# Reshaping a Nanobody Paratope Against a C-Type Lysozyme Inhibitor Domain

The site considered here poses a mixed chemical problem. The target is the C-type lysozyme inhibitor domain-containing protein from Asaia, and the binder is a nanobody. The target's surface combines strand residues, among them H40, Q42, V44, Y72 and D94, with loops around G76–D77, I96–G100 and G114–D115. Greasy patches such as I96 lie near acidic groups (D77, D94, D115, E133), a basic K135, and small residues that expose backbone. A binder must satisfy all of these at once, with side chains that match their immediate neighbors in charge, size and polarity.

The structures and the binding outcomes described below all come from computational prediction; none was measured in the laboratory.

Target sequence: MIRKLTGAAIALTAMTAVASAHAETGDSLSIPLSSSTDIHRQTVSYNCKAKKGASSARLRAVLPEKIVKVSYINAGDISLAVLPVDGKTQIFTDVIAASGAKYAAAEYVWWSKGDDAMFSSEMDASAMLTCHEIKG

Starting nanobody sequence: QVQLQESGGGLVQAGGSLRLSCAASGTIVSLFRAGWYRQAPGKERELVAGIRSSGSAYYADSVKSRFTISRDNAKNTVYLQMNSLKPEDTAVYYCAARTIYDPYYLYWGQGTQVTVSS

Structure prediction before any mutation:
Amino acid sequence: MIRKLTGAAIALTAMTAVASAHAETGDSLSIPLSSSTDIHRQTVSYNCKAKKGASSARLRAVLPEKIVKVSYINAGDISLAVLPVDGKTQIFTDVIAASGAKYAAAEYVWWSKGDDAMFSSEMDASAMLTCHEIKG
Amino acid sequence: QVQLQESGGGLVQAGGSLRLSCAASGTIVSLFRAGWYRQAPGKERELVAGIRSSGSAYYADSVKSRFTISRDNAKNTVYLQMNSLKPEDTAVYYCAARTIYDPYYLYWGQGTQVTVSS
């Protein structure tokens, strides 16, 4: 049956492409910008590892289990890093830093330095993840 | 890739002025955030001044009112005007910038020495 899809049915069977109508359109946020503002988005994938210790292991658990995808969104003076925290979309805004590109949301800090980043919590100075960009 | 080159450092007496320049070059250069950092011997690198694409500027408290950051987008150049210099301003000054194309990456210059004698 499967191996006989070639030829005979092609002639006249309308392939109703089942367009997967995902009925689910997630909610979104809309932020008005000036009409001349360019929006730039880039998604970067990271492999994150916890430093030794229970605090870092607990911190690792708030991020996705394998690959952590971070979307960097820039529009005018707006600079955001968007990533899931506890399975929910979280928006980090950039802040002043001595080096790199530092982003914060509530207690959490995403701090990009070259191909690497650190993820940490201001509530526990001993907890830290080291993340490396996955190229490709 | 973006390359940053500082110039304008040197030796100056306390109370004097210097103007630093940071020229950006590369295949595609669109500076999104730019700033000046400094590092004195035995100290950590610290922010001195930053400027956004809009031209909005911000300063460390220690240099506020004495230093002015500016940018010339046509030349892809960022400036730091340093007035009323003090011996504690002595440091290596680094230009740093982020581009719109890889905003999570901070590019650095090689630094220029500023020495303020009393």

Residues are numbered sequentially along each chain, not by an antibody scheme. In the starting model, the nanobody's CDR1 and CDR2 cover the G76–D77 region, while its long CDR3 runs across the strands and the neighboring loops. Each variant below is compared with the running best, which at first is the starting design.

1. The first substitution is R33→M in CDR1. In the running best, R33 hydrogen-bonds through its side chain to the backbone of the target's D77 and forms a salt bridge with the target's D94. For binding to the target, R33→M is predicted to be neutral, so the running best keeps R33. M33 makes no steady contact with the target, and several contacts elsewhere disappear, including that of the binder's L47 with I96. One possible reason for the tolerance is that the binder's R98 still pairs with D94, leaving that acid with a positive partner.

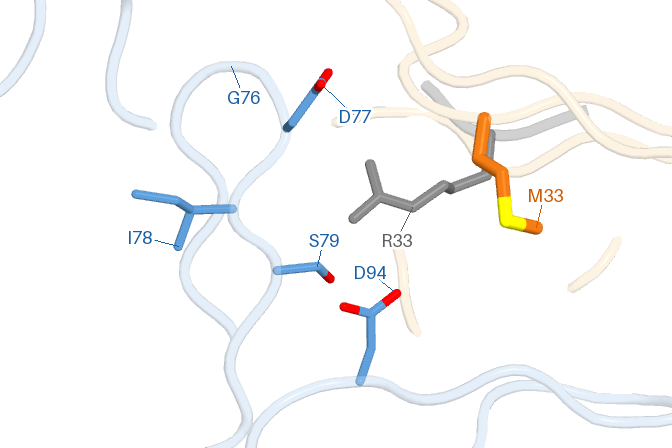
R33→M in close-up, with the old side chain in gray, the new one in orange, and target residues including G76, D77 and D94 in blue. Throughout, dashed lines are the polar contacts of just the one model drawn; some don't hold up in repeat predictions, and the text doesn't count them.

2. The next variant joins two CDR3 substitutions, Y101→H/Y105→L. Y101 packs against the target's H40, and Y105 against the target's G114. Y101→H/Y105→L is likely, relative to the running best, detrimental to binding the target, and the running best stands. In the model H101 only grazes H40 and Q42, whereas L105 still rests on G114. Both changes give up a tyrosine, but the pair was made together, so the predicted loss cannot be assigned to either one.

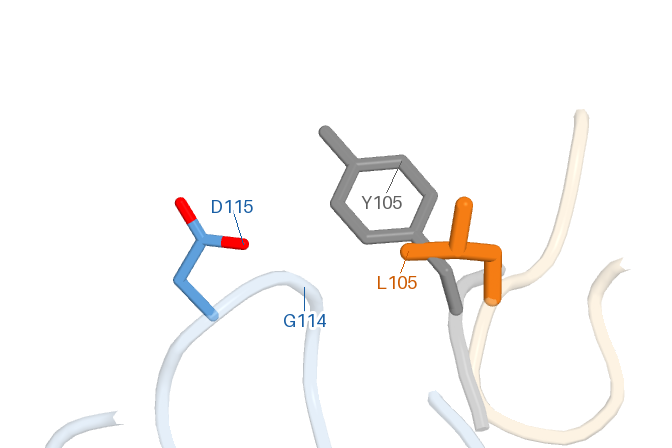
Y105→L in close-up, beside the target's G114 and D115.

3. Attention returns to CDR1 with F32→M. The ring of F32 lies against the target's N74 and S79. The F32→M variant is predicted to bind the target worse, and F32 is retained. The model cannot place M32 with confidence. Methionine is nonpolar like phenylalanine but flexible and without a ring, so the likely cost is the loss of a flat, rigid contact surface.

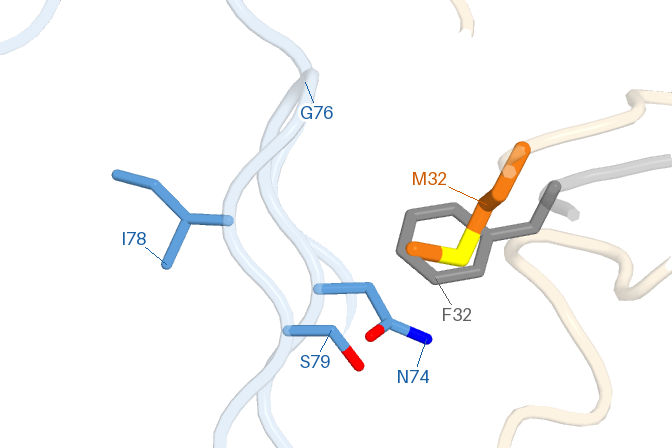
F32→M in close-up, with the target's N74, G76, I78 and S79.

4. In CDR2, R52→L replaces a charged side chain that packs against the target's D77. For binding to the target, R52→L is predicted to be neutral, and the running best is unchanged. L52 packs against D77 as well. Since the model shows R52 packing on D77 without a salt bridge, the positive charge was probably contributing little here.

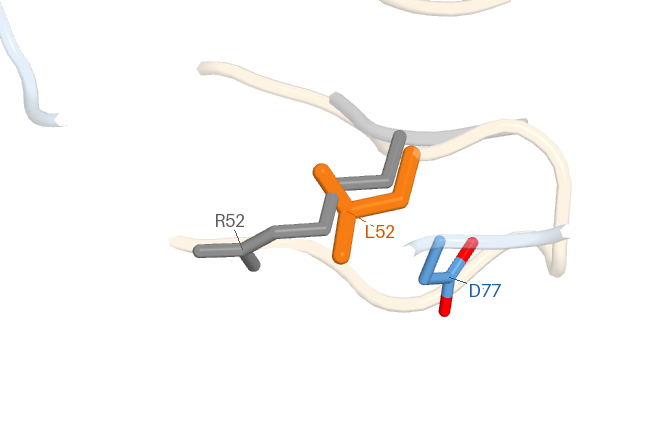
R52→L in close-up, at the target's D77.

5. A second pair, S53→L/Y104→F, spans CDR2 and CDR3. The side chain of S53 hydrogen-bonds to the backbone of the target's G76 and to D77. Y104 reaches into the strands, hydrogen-bonding to the target's Q42, packing on V44 and Y72, and using its own backbone to bond with S112. S53→L/Y104→F is likely, relative to the running best, neutral for binding the target, and neither change is carried forward. L53 packs on G76 and bonds to D77 through its backbone; F104 keeps the packing and the backbone bond to S112 but has no hydroxyl with which to bond Q42. Nonpolar packing may offset the lost polar contacts, although the pair could also conceal opposing effects.

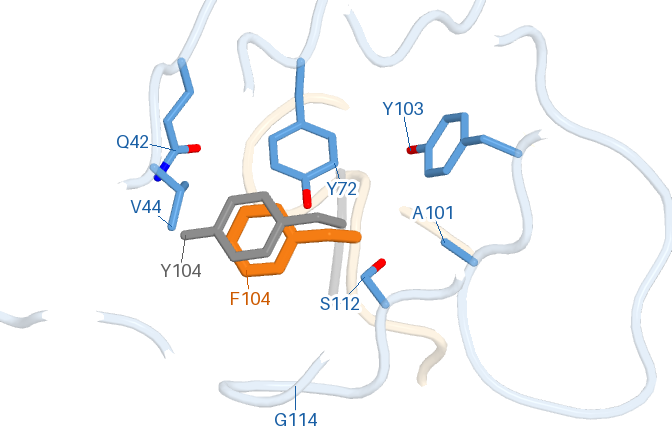
Y104→F in close-up, among target residues including Q42, V44, Y72 and S112.

6. R98→H alters a CDR3 residue with many partners. R98 forms a salt bridge with the target's D94, hydrogen-bonds to S79 and Y103, and packs on A101. The R98→H variant is predicted to bind the target much worse, and R98 stays. H98 has no reliably modelled position. Histidine is shorter and largely uncharged at neutral pH, so it is probably a poor substitute for an arginine facing an acid.

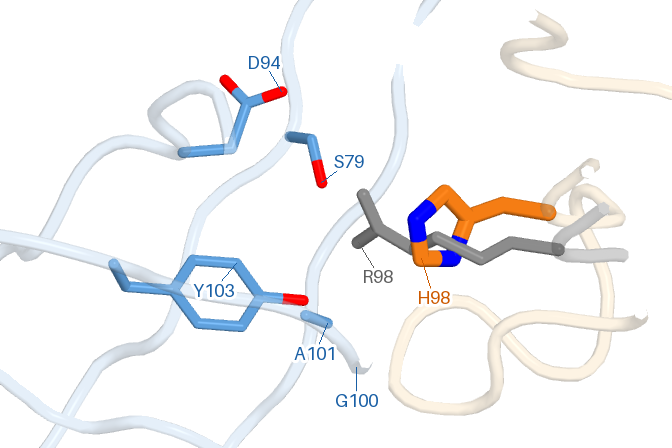
R98→H in close-up, near the target's S79, D94, A101 and Y103.

7. F32→H revisits the CDR1 position where phenylalanine packs on the target's N74 and S79. For binding to the target, F32→H is predicted to be detrimental, so F32 is kept again. The local contacts do not explain this: H32 still packs on N74 and S79 and adds hydrogen bonds to N74 and to the backbone of G76. Elsewhere, the binder's Y104 loses its hydrogen bond to Q42. Taken with F32→M, the result suggests that this spot prefers a side chain both aromatic and nonpolar.

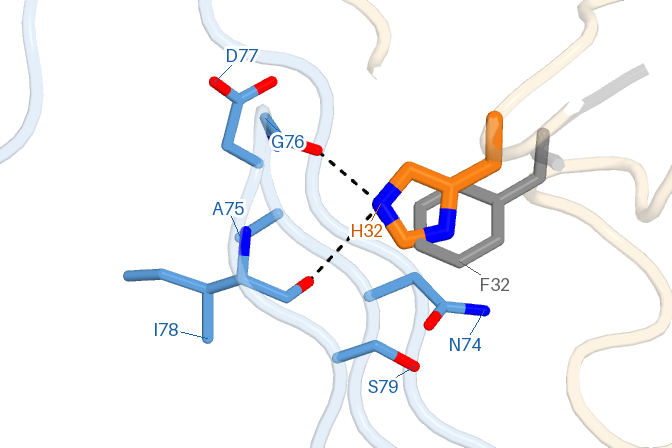
F32→H in close-up, with target residues including N74, G76 and S79.

8. L106→Q lies near the end of CDR3, where L106 packs on the target's S99 and G100. L106→Q is likely, relative to the running best, beneficial for binding the target, and it becomes part of the new running best. The side chain of Q106 hydrogen-bonds to the backbone of G100 while still packing on that residue. Two contacts vanish elsewhere: L47 with I96, and the hydrogen bond from R98 to S79. A polar side chain probably suits this small, backbone-rich loop better than a greasy one.

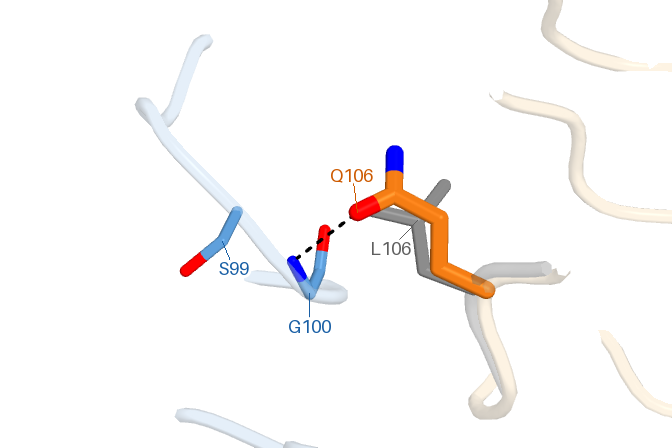
L106→Q in close-up, against the target's S99 and G100.

9. Y104→F/Q106→A changes two CDR3 residues of the new running best. Y104 hydrogen-bonds to the target's Q42, packs on Q42, V44 and Y72, and bonds to S112 through its backbone; Q106 holds the backbone of G100. The Y104→F/Q106→A variant is predicted to bind the target much worse, and both original residues remain. F104 shifts to light contact with A101, S112 and G114, and A106 touches nothing steadily. Alanine is too small to replace glutamine's contacts, which may contribute, but the data do not separate the two substitutions. Y104→F was tolerated in its earlier pairing, so its effect may depend on its surroundings.

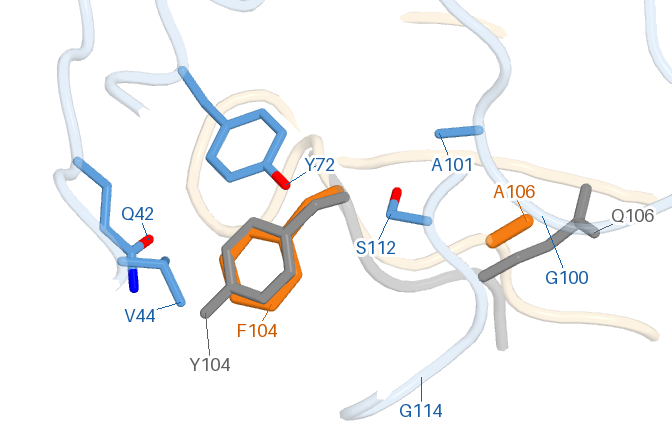
Y104→F/Q106→A in close-up, with target residues including Q42, Y72, G100 and S112.

10. D102→R reverses a charge in CDR3. D102 makes only slight contact with the target's Q42. For binding to the target, D102→R is predicted to be beneficial, and R102 joins Q106 in the running best. The new arginine forms salt bridges with the target's D115 and E133, though it also sits close to the like-charged K135. The likely reason is simple electrostatics: a positive side chain suits this acidic pair better than a negative one. The binder's R98 loses its hydrogen bond to Y103, evidently an affordable price.

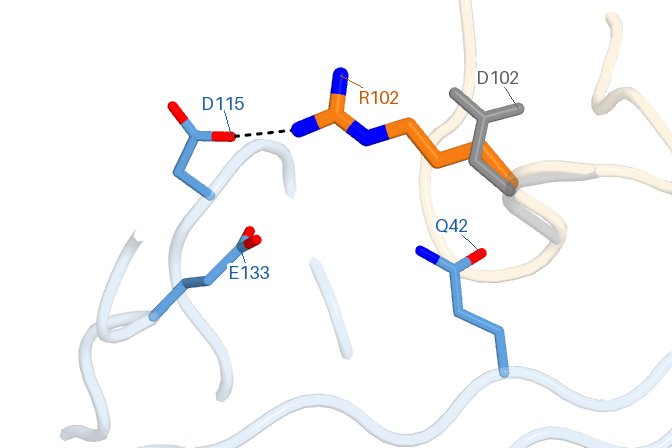
D102→R in close-up, near the target's Q42, D115 and E133.

11. Y104→N tests a small polar group in place of the tyrosine that bonds to the target's Q42, packs on Q42, V44 and Y72, and reaches S112 through its backbone. Y104→N is likely, relative to the running best, detrimental to binding the target, and Y104 is kept. N104 hydrogen-bonds to Y46, still packs on Y72, and retains the backbone bond to S112. Nearby, R98 bonds to Y103 and the binder's P103 packs on Y72. These gains do not appear to repay the loss of the large aromatic surface.

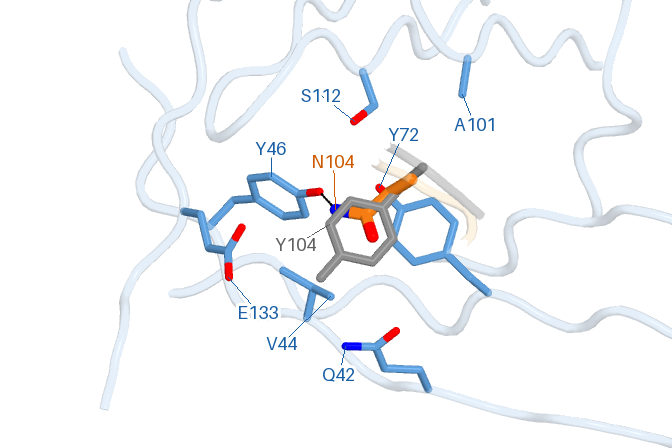
Y104→N in close-up, among target residues including Q42, V44, Y46 and Y72.

12. Y101→F removes only a hydroxyl from the CDR3 tyrosine that packs on the target's H40. The Y101→F variant is predicted to bind the target about as well, and the running best does not change. F101 lightly touches H40 and Q42. The hydroxyl made no hydrogen bond to the target in the model, so its loss would be expected to cost little.

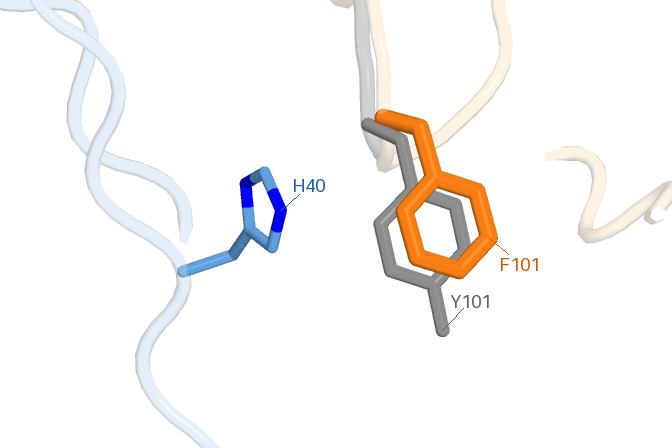
Y101→F in close-up, beside the target's H40.

13. Y104→G strips away the whole side chain that contacts the target's Q42, V44 and Y72, leaving only backbone. For binding to the target, Y104→G is predicted to be strongly detrimental, and Y104 remains. G104 makes a backbone-to-backbone hydrogen bond with G114. The binder's P103 moves from N74 to Y72, and S53 loses its backbone bond to D77. The probable cause is the missing bulk, which leaves the strand surface without its aromatic partner.

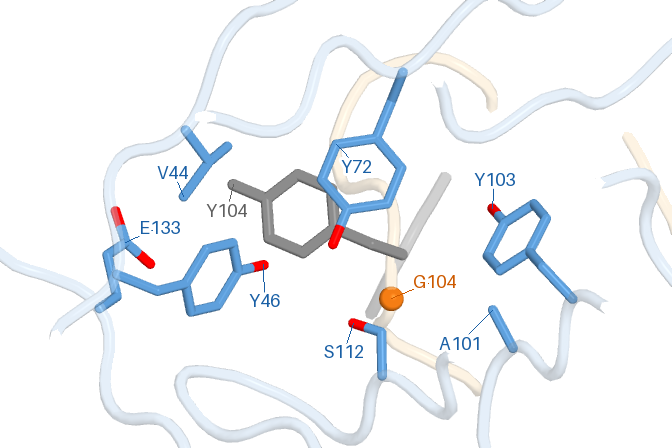
Y104→G in close-up, with target residues including V44, Y46, Y72 and S112.

14. Y58→R, at the far end of CDR2, replaces an aromatic residue that packs on the target's I96. Y58→R is likely, relative to the running best, detrimental to binding the target, so Y58 is retained. R58 finds no steady partner, and S53 again loses its backbone bond to D77. A charged side chain is a poor match for a greasy isoleucine, which plausibly accounts for the decline.

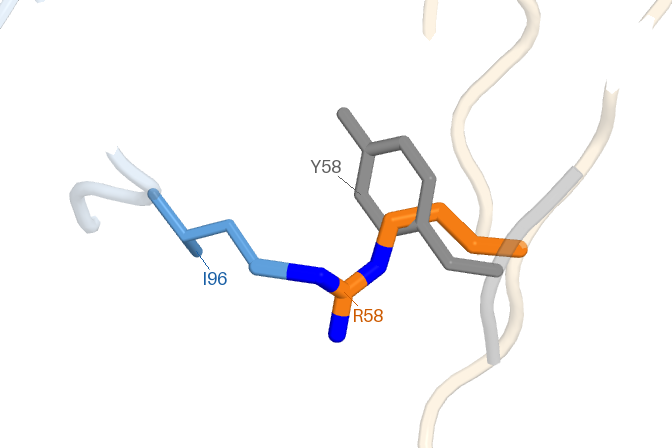
Y58→R in close-up, at the target's I96.

15. Y101→S goes further than Y101→F, removing the entire ring that packs on the target's H40. The Y101→S variant is predicted to bind the target about as well, and Y101 stays by default. S101 merely brushes Q42. Since both phenylalanine and serine are tolerated, the contact with H40 seems to add little to binding.

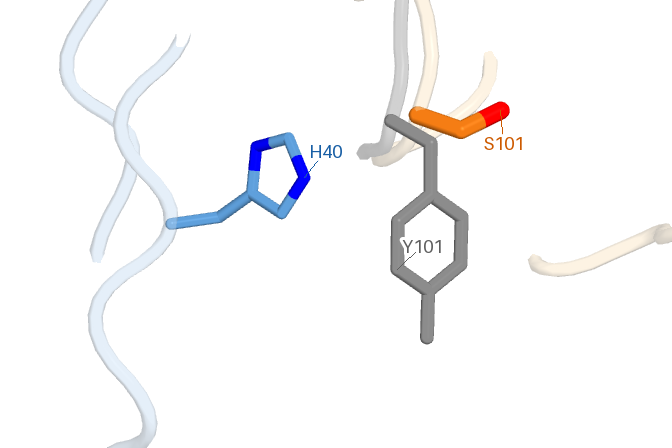
Y101→S in close-up, near the target's H40.

16. R52→L/S53→L places two leucines side by side in CDR2. R52 packs on the target's D77; S53 bonds through its side chain to D77 and the backbone of G76, and through its own backbone to D77. For binding to the target, R52→L/S53→L is predicted to be beneficial, and both leucines enter the running best. L52 packs on D77, L53 packs on G76 and keeps the backbone bond to D77, and the binder's R33 now also packs on D94. Added nonpolar packing may outweigh the lost side-chain hydrogen bonds. R52→L alone was neutral in the starting design, but the background has since changed, so the gain cannot be divided between the two.

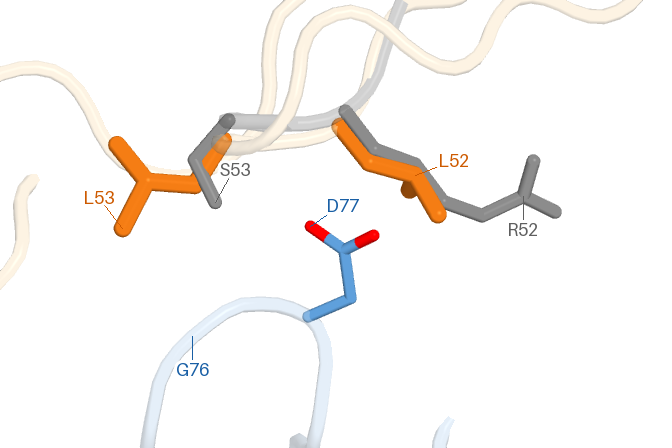
R52→L/S53→L in close-up, over the target's G76 and D77.

The overall best design therefore carries L106→Q, D102→R and R52→L/S53→L. It is predicted to bind far better than the starting design, and its interface is modelled with confidence.

Final nanobody sequence: QVQLQESGGGLVQAGGSLRLSCAASGTIVSLFRAGWYRQAPGKERELVAGILLSGSAYYADSVKSRFTISRDNAKNTVYLQMNSLKPEDTAVYYCAARTIYRPYYQYWGQGTQVTVSS

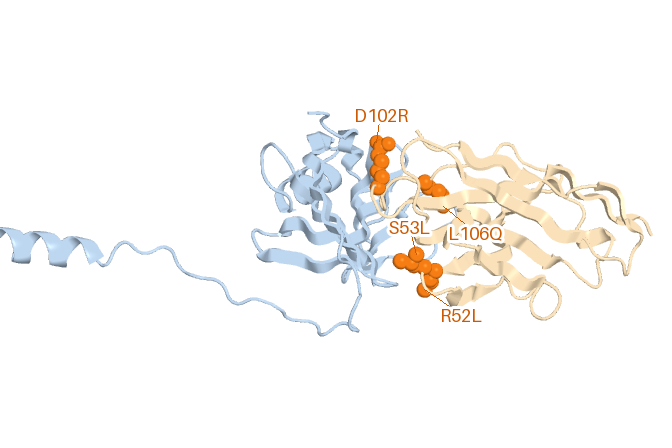
The whole final complex, with the target in pale blue, the binder in pale orange, and the side chains that differ from the start as orange spheres.

What does this target want from a binder? The predictions favor a few well-matched anchors. At position 32, they favor phenylalanine against N74 and S79; neither a flexible nonpolar chain nor a polar ring serves as well. At 98, they favor arginine facing D94, and histidine is a poor replacement. At 104, they favor tyrosine across Q42, V44 and Y72. Asparagine and glycine both fall short, while phenylalanine, seen only in pairs, remains uncertain. At 58, an aromatic residue suits I96 where a charged one does not.

Other positions reward matching the local surface. Arginine at 102 suits the acidic D115 and E133, and glutamine at 106 suits the exposed backbone of G100. Leucines at 52 and 53 are favored as a pair over G76 and D77, with their separate shares unresolved. Positions 33 and 101 look more forgiving: methionine is tolerated at the first, in the starting design, and phenylalanine or serine at the second. Position 105 remains open, because its leucine was tried only alongside Y101→H.

The predictions advise against shrinking the aromatic residue at 104, placing charge against I96, or setting negative charge beside D115 and E133. They also counsel against judging a substitution by its contact count alone: F32→H gains hydrogen bonds yet is predicted to bind worse, while R33→M loses a salt bridge at little predicted cost.